The target was the beta-hydroxyacyl-(acyl-carrier-protein) dehydratase, FabA/FabZ, from Brachyspira.

Target sequence: MSSIDYTIEEHTPDMFKAKIFISDNLFYFDGHFEKFKLLPAIAQIKIITDISKNVFHKELVVNKLLKLKFIDMILPNTNIFIECHLSDNIISFKIYDDNKKYSDGKVYFS

Starting minibinder sequence: MTEFEQFVELFNAAQENNYEIDLDLEKKSLSLKAKKEDSDDPDDNESLPEYDADAKGGKAAKKATFTIGGKTITVEFSAELLAAILKYLN

Co-folded model of the target and the binder:
Amino acid sequence: MSSIDYTIEEHTPDMFKAKIFISDNLFYFDGHFEKFKLLPAIAQIKIITDISKNVFHKELVVNKLLKLKFIDMILPNTNIFIECHLSDNIISFKIYDDNKKYSDGKVYFS
Amino acid sequence: MTEFEQFVELFNAAQENNYEIDLDLEKKSLSLKAKKEDSDDPDDNESLPEYDADAKGGKAAKKATFTIGGKTITVEFSAELLAAILKYLN
Repeated sequence: MSSIDYTIEEHTPDMFKAKIFISDNLFYFDGHFEKFKLLPAIAQIKIITDISKNVFHKELVVNKLLKLKFIDMILPNTNIFIECHLSDNIISFKIYDDNKKYSDGKVYFS
Repeated sequence: MTEFEQFVELFNAAQENNYEIDLDLEKKSLSLKAKKEDSDDPDDNESLPEYDADAKGGKAAKKATFTIGGKTITVEFSAELLAAILKYLN
């Protein structure tokens, strides 16, 4: 998966809010998978990890995913917000737009 | 279908059916729980599939079978699957 285009709308040393356009090309894995109808849950975690490494300037190695809740489906060509809060080695995330909450959970890093 | 593709399919099925997911890559544990909803969930204690390292016994590949939304998905939590997940996420 290539780099993700996003805009940081809010940022502190331990929080960010990013706006992301979920383009059609994010629904493929290395060209070996059929296009998915929705943004896969594991891809959502990858996006969160990639943005978090860049914004917090940290080398983060995922070792646990806890309390992942996928409430609604993210369809192609949708603008969403990803809001993350970093505490120690834990990122608490929420994905939403003006109309819906899509997912939330915790990512633990080693 | 590869083990990684089965794993992605399991996550997608859990996503489509409002399951809560816990994944511990160090302990090789995966747990799926039906989410309690305010209006629709009768708060029953219906048991959820869990991955258990000892479910099969021995040192062979460990398999867990999940039935989600009428779909049955088998995931083998092998060293190869773990490496694939770590490579994808990191």

All structures and binding effects described here were predicted by computation rather than measured in a laboratory.

## Candidate 1: positions 26 and 37

Changing the binder's glutamate 26 to serine and glutamate 37 to lysine left predicted affinity about the same. Both sat in loops. Residue 26 only grazed the target's Asn63 in either form, and residue 37 had no lasting contact before or after. The starting design remained the running best.

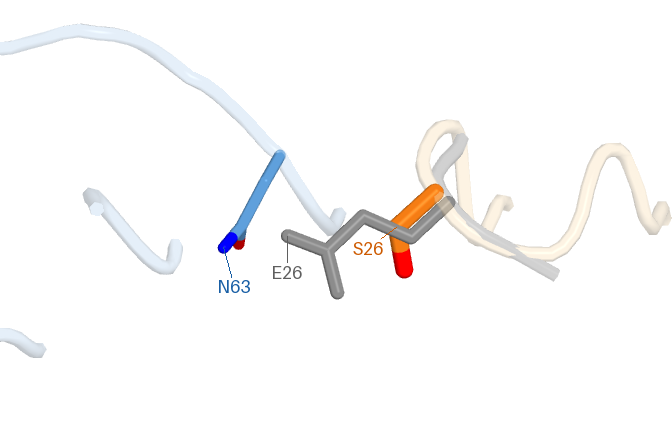
Glutamate 26 to serine near the target's Asn63, with the old side chain gray, the new one orange and the target blue. Only one of the repeated predictions is pictured each time, with dashes for its possible hydrogen bonds; the text goes by what most predictions agree on, which may be fewer bonds.

## Candidate 2: positions 25 and 37

Leucine 25 to valine, together with glutamate 37 to lysine, was predicted to impair binding. In the binder's first strand, valine kept leucine's backbone hydrogen bond and packing with the target's Asn63, while residue 37 stayed unengaged. The contacts did not explain the loss, and the pair was dropped.

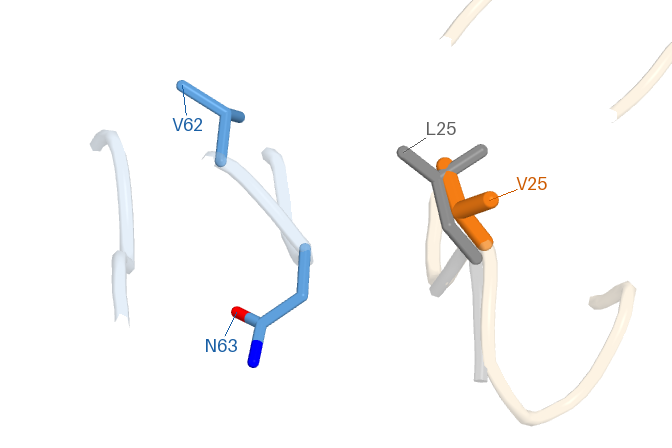
Leucine 25 to valine, with the target's Val62 and Asn63.

## Candidate 3: positions 25 and 35

Leucine 25 to phenylalanine and lysine 35 to alanine were jointly predicted to be harmless but no help. Phenylalanine kept the backbone bond to the target's Asn63 but now lay against its Leu65. In the binder's second strand, residue 35 still only brushed the target's Lys69. The binder shifted, and its Gln15 lost hydrogen bonds to the target's backbone, perhaps offsetting new packing elsewhere. Neither change was kept.

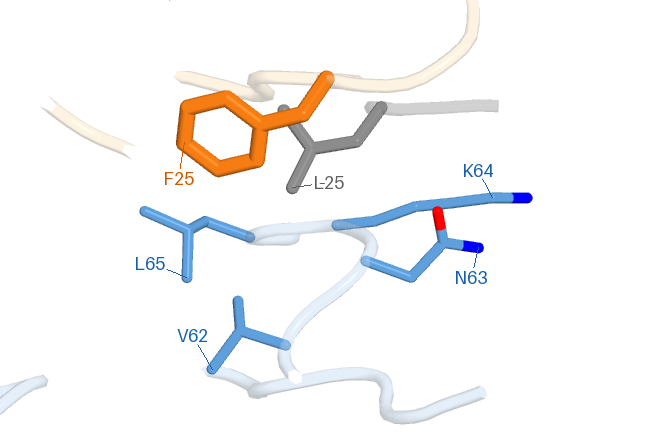
Leucine 25 to phenylalanine, with the target's Val62 through Leu65.

## Candidate 4: positions 14 and 37

With alanine 14 to leucine and glutamate 37 to lysine, predicted affinity rose, and this candidate became the running best. Residue 14, in the binder's first helix, made no persistent target contact in either form, and the new lysine just reached the target's Ile71. Elsewhere, the binder's Phe11 and Asn90 settled against the target's Leu68 and Val62 respectively, and the binder's Glu26 formed a salt bridge with the target's Lys64. This comparison alone could not credit either change.

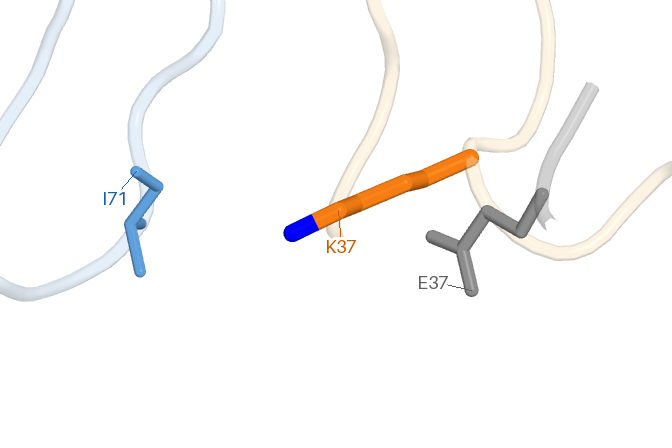
Glutamate 37 to lysine near the target's Ile71, with the old binder laid onto the new pose.

## Candidate 5: positions 5 and 88

Glutamate 5 to aspartate, combined with tyrosine 88 to aspartate, was predicted to diminish binding. In the binder's second helix, Tyr88 had rested against the target's Ile42, Ala43 and Lys46, its backbone hydrogen-bonded to that lysine. Aspartate hardly reached this patch. Residue 5, in the first helix, traded packing against the target's Phe33 for a faint contact with its Phe36. A short, charged side chain probably covered the patch poorly at position 88, though the two effects were not separated. Both changes were discarded.

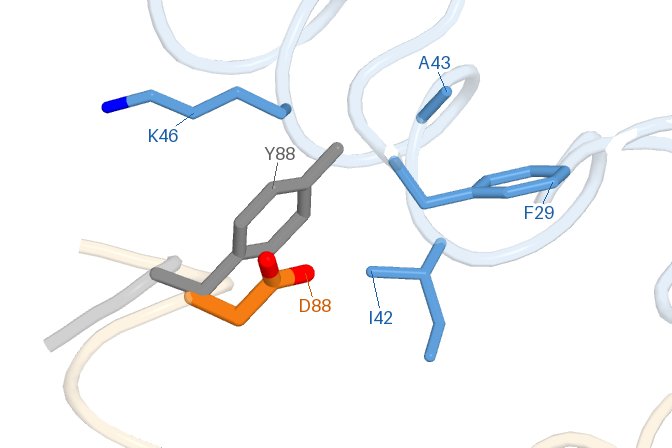
Tyrosine 88 to aspartate, with the target's Phe29, Ile42, Ala43 and Lys46.

## Candidate 6: position 25

Leucine 25 to valine, this time alone, was predicted to improve binding and was carried forward. The binder shifted, and residue 25 moved its backbone hydrogen bond and packing from the target's Asn63 to its Leu65. Valine favors strands, and here it found a nonpolar partner. The binder's Phe4, Phe11 and Asn12 also gained contacts with the target's Ile42, Phe70 and Leu38 respectively, although some earlier helix contacts were lost.

This sequence differed from candidate 2 only by Leu14. That leucine therefore appeared to help indirectly, perhaps by favoring the new pose.

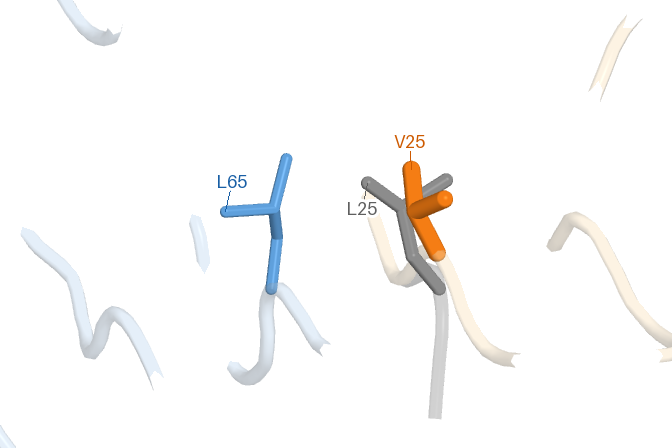
Leucine 25 to valine beside the target's Leu65, with the old binder superposed on the new pose.

## Candidate 7: position 26

Predicted affinity was higher after changing glutamate 26 to serine, giving a new running best. The glutamate had lain against the target's Lys64 and Leu66, by now without its salt bridge, and serine kept only the Lys64 contact. Removing an unpaired charge may have eased the cost of shedding water. That would fit candidate 1, where this residue was scarcely at the interface and the paired changes brought no gain.

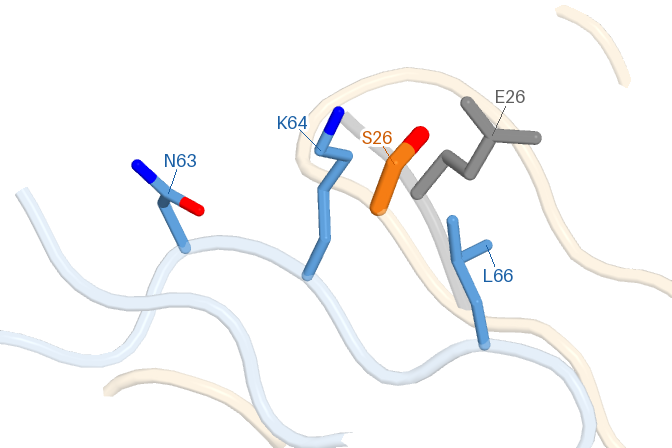
Glutamate 26 to serine, with the target's Asn63, Lys64 and Leu66.

## Candidate 8: position 27

Lysine 27 to threonine was predicted to be harmful and was not kept. In this binder loop, lysine had only skimmed the target's Asn63, whereas threonine sat against it and formed a backbone hydrogen bond. However, the binder's Leu86 lost its hold on the target's Val62 and Asn63. The new bond may have been worth less than the lost packing.

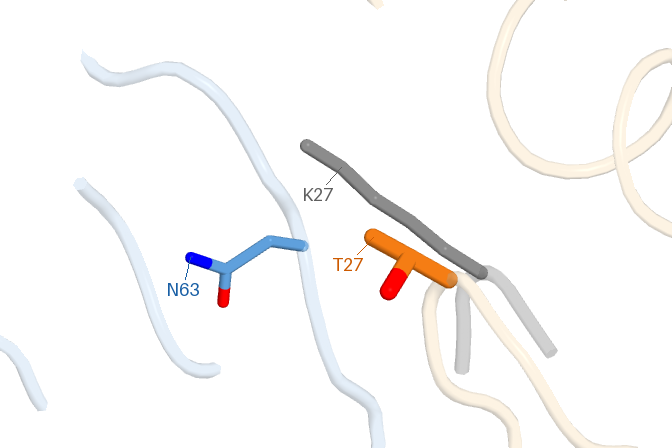
Lysine 27 to threonine, next to the target's Asn63.

## Candidate 9: position 37

On changing lysine 37 to tryptophan, predicted affinity fell. In the running best, this lysine formed a hydrogen bond to the backbone of the target's Ile71 and a salt bridge with its Asp72. Tryptophan instead leaned on the target's Lys69 and Ile71, and the binder moved. A large neutral ring apparently could not make up for the polar interactions, so lysine stayed.

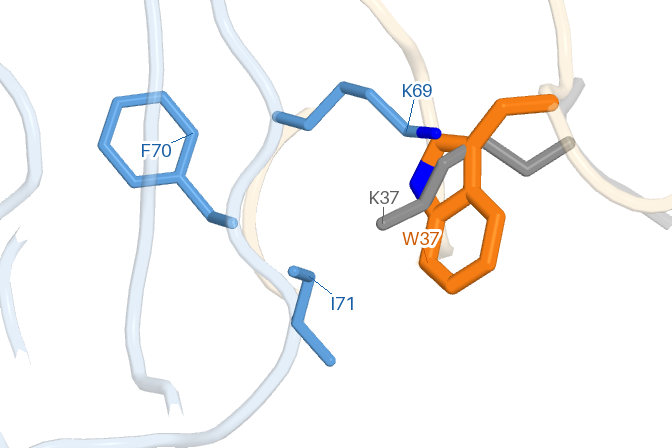
Lysine 37 to tryptophan near the target's Lys69, Phe70 and Ile71, with the old binder overlaid on the new pose.

## Candidate 10: position 86

Leucine 86 to histidine was predicted to impair binding. From the binder's second helix, leucine had covered the target's Val62 and Asn63, but histidine made only glancing contact with the valine. The pose changed, and the binder's Glu20 lost its salt bridge to the target's Lys69. The more polar ring probably suited this spot less well, and leucine was retained.

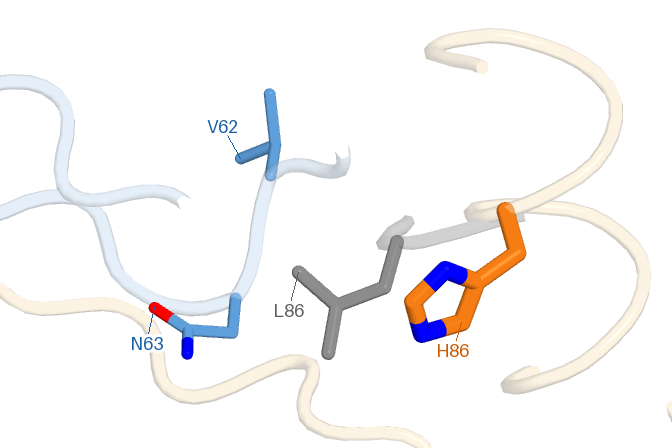
Leucine 86 to histidine, with the target's Val62 and Asn63.

## Candidate 11: position 24

With aspartate 24 to isoleucine, predicted affinity was much lower. In the binder's first strand, aspartate had lain against the target's Leu66 and hydrogen-bonded to the backbone of its Lys67. Isoleucine's side chain could form no such bond and only brushed the target's Leu65 and Leu66. Despite those nonpolar neighbors, the position seemed to need a hydrogen-bond acceptor. The change was rejected.

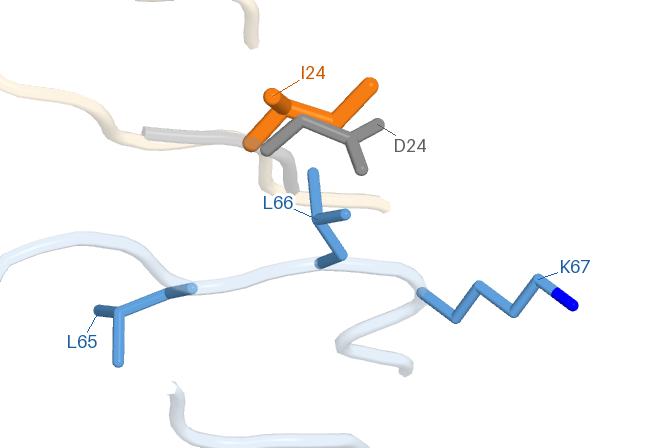
Aspartate 24 to isoleucine, with the target's Leu65, Leu66 and Lys67.

## Candidate 12: position 37

Lysine 37 to glutamate, a return to the starting residue, was predicted to diminish binding sharply. The bonds to the target's Ile71 and Asp72 disappeared, leaving a slight contact with its Lys69, and the binder shifted. Glutamate may also have been repelled by the aspartate. This reversal isolated the value of the binder's Lys37, which was kept. That value probably depended on the pose, since in candidates 1 and 2 the lysine had not engaged the target.

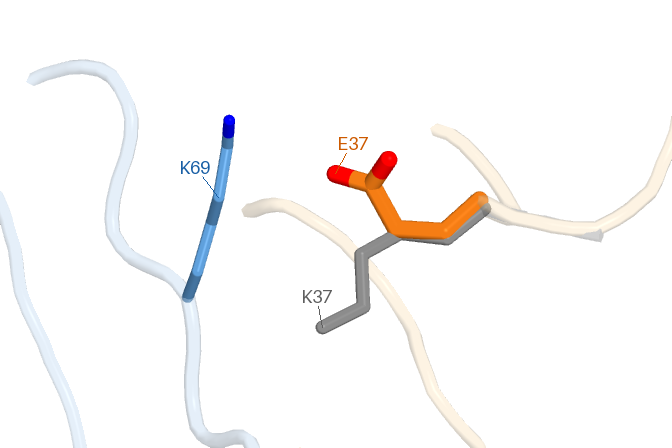
Lysine 37 to glutamate near the target's Lys69, with the old binder placed on the new pose.

## Candidate 13: position 11

Phenylalanine 11 to leucine was predicted to boost binding, and it joined the running best. In the binder's first helix, the ring had pressed against the target's Ala41 and Phe70, whereas leucine only grazed its Ala41 and Ile42. The gains lay elsewhere: the binder's Ile21 closed onto the target's Phe70, and the binder's Tyr88 met the target's Tyr28 and hydrogen-bonded to its backbone. A smaller side chain may have let the surrounding interface seat better.

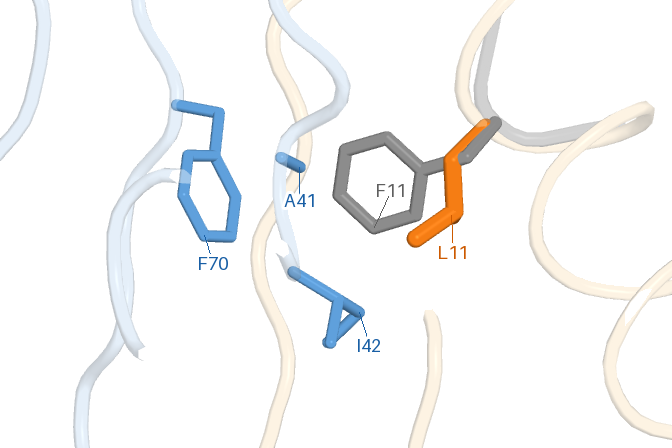
Phenylalanine 11 to leucine, with the target's Ala41, Ile42 and Phe70.

## Candidate 14: position 15

After glutamine 15 to arginine, predicted affinity fell steeply. In the binder's first helix, arginine preserved glutamine's contact with the target's Met73 and added a hydrogen bond to the backbone of its Asp72. Yet the binder's Tyr88 lost its packing and hydrogen bond with the target's Tyr28. Accommodating the longer, charged side chain may have disturbed that part of the interface. Glutamine stayed.

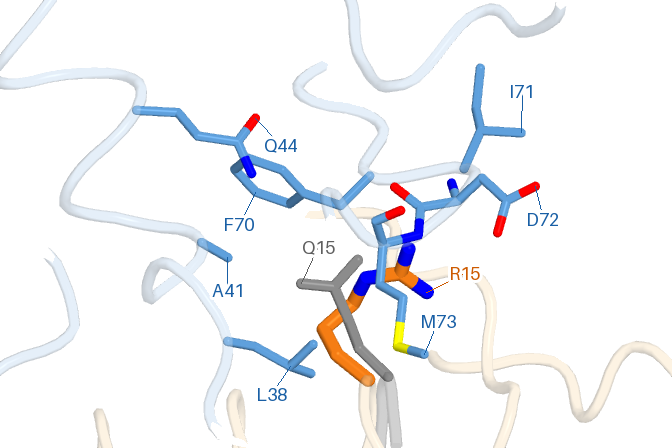
Glutamine 15 to arginine, among target residues including Leu38, Phe70, Asp72 and Met73.

## Candidate 15: position 23

Leucine 23 to tyrosine was predicted to be very harmful and was set aside. In the binder's first strand, either residue formed a backbone bond with the target's Leu68 and nestled against its Leu68 and Phe70. With tyrosine, however, the binder's Phe4, Gln15 and Ile21 lost packing against the target's Phe29, Met73 and Phe70 respectively. The bulkier ring probably crowded a site that leucine already filled.

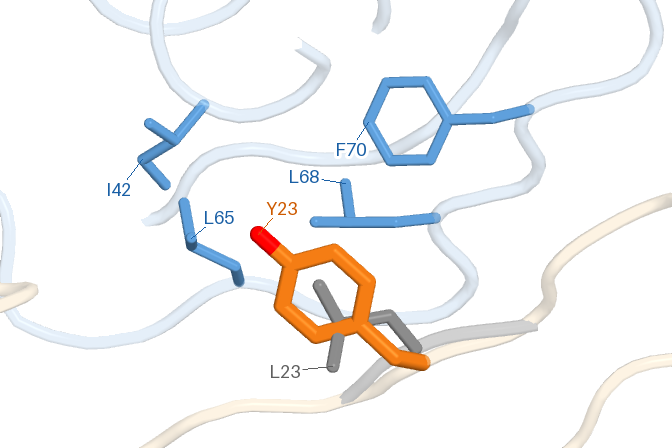
Leucine 23 to tyrosine, with the target's Ile42, Leu65, Leu68 and Phe70.

## Candidate 16: position 88

Tyrosine 88 to tryptophan left predicted affinity essentially unchanged, so the running best stood. Both rings lay among the target's Tyr28, Phe29, Ile42, Ala43 and Lys46. The hydrogen bond to the Tyr28 backbone was lost, while the binder's Leu89 gained contacts with the target's Ile42 and Lys46. Read alongside candidate 5, this suggested that broad aromatic coverage mattered more than the particular ring.

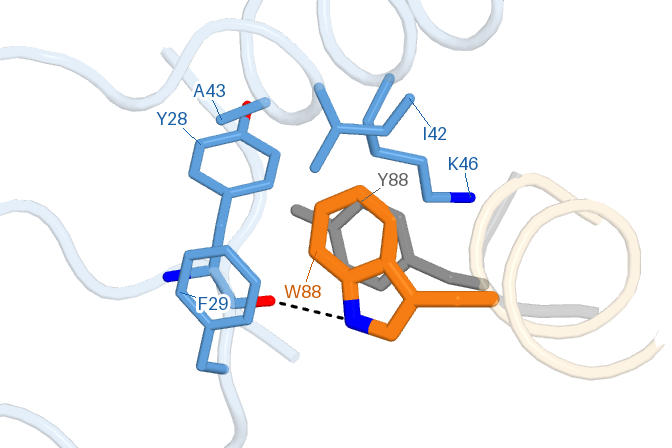
Tyrosine 88 to tryptophan, with the target's Tyr28, Phe29, Ile42, Ala43 and Lys46.

## Candidate 17: position 21

Isoleucine 21 to arginine was predicted to impair binding severely and was not adopted. In the binder's first strand, arginine retained the backbone pairing and packing with the target's Phe70, even adding a hydrogen bond. But the binder's Phe4 and Val8 left the target's Phe29 for its Phe33, and the binder's Asn12 lost the target's Leu38. A long, charged side chain likely fitted poorly in these nonpolar surroundings and unsettled the first helix.

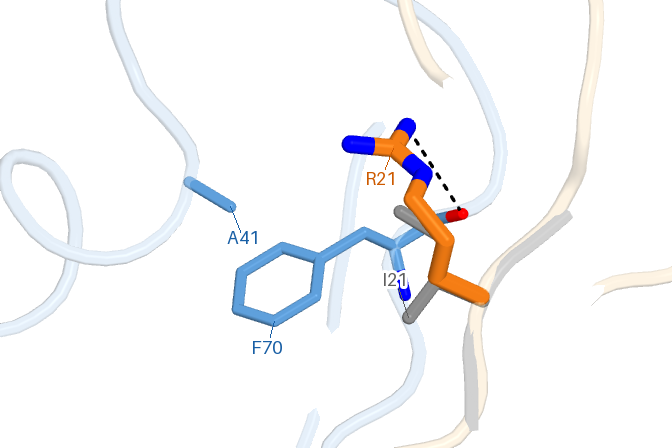
Isoleucine 21 to arginine, with the target's Ala41 and Phe70.

## The final design

Candidate 13 was the best overall, with a confidently modelled interface and much higher predicted affinity than the start. It carried phenylalanine 11 to leucine, alanine 14 to leucine, leucine 25 to valine, glutamate 26 to serine and glutamate 37 to lysine.

Final sequence: MTEFEQFVELLNALQENNYEIDLDVSKKSLSLKAKKKDSDDPDDNESLPEYDADAKGGKAAKKATFTIGGKTITVEFSAELLAAILKYLN

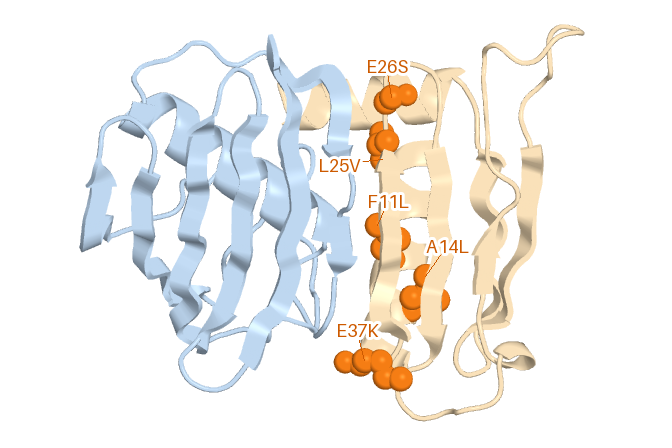
The whole final complex, with the target pale blue, the binder pale orange and side chains that differ from the start as orange spheres.

## What the target wanted

The predictions favored a binder strand paired with the target's backbone at Leu65, Leu68 and Phe70, using the modest aliphatic residues Val25, Leu23 and Ile21. Polar binder residues supported it: Asp24 bonded to the backbone of the target's Lys67, Glu20 and Asp22 paired with the target's Lys69, and Lys37 supplied a positive charge for the target's Asp72.

In the binder's helices, the models favored an aromatic ring at 88 and leucine at 86, while Phe4, Phe7, Val8 and Leu89 added nonpolar packing. They also preferred leucine at 11 and 14 and serine at 26, seemingly for indirect reasons.

The predictions argued most strongly against arginine at binder positions 15 or 21, a bulky ring at 23, a nonpolar replacement at 24 and a negative charge at 37. They also disfavored changes, such as threonine at 27, that gained a local hydrogen bond while giving up packing elsewhere.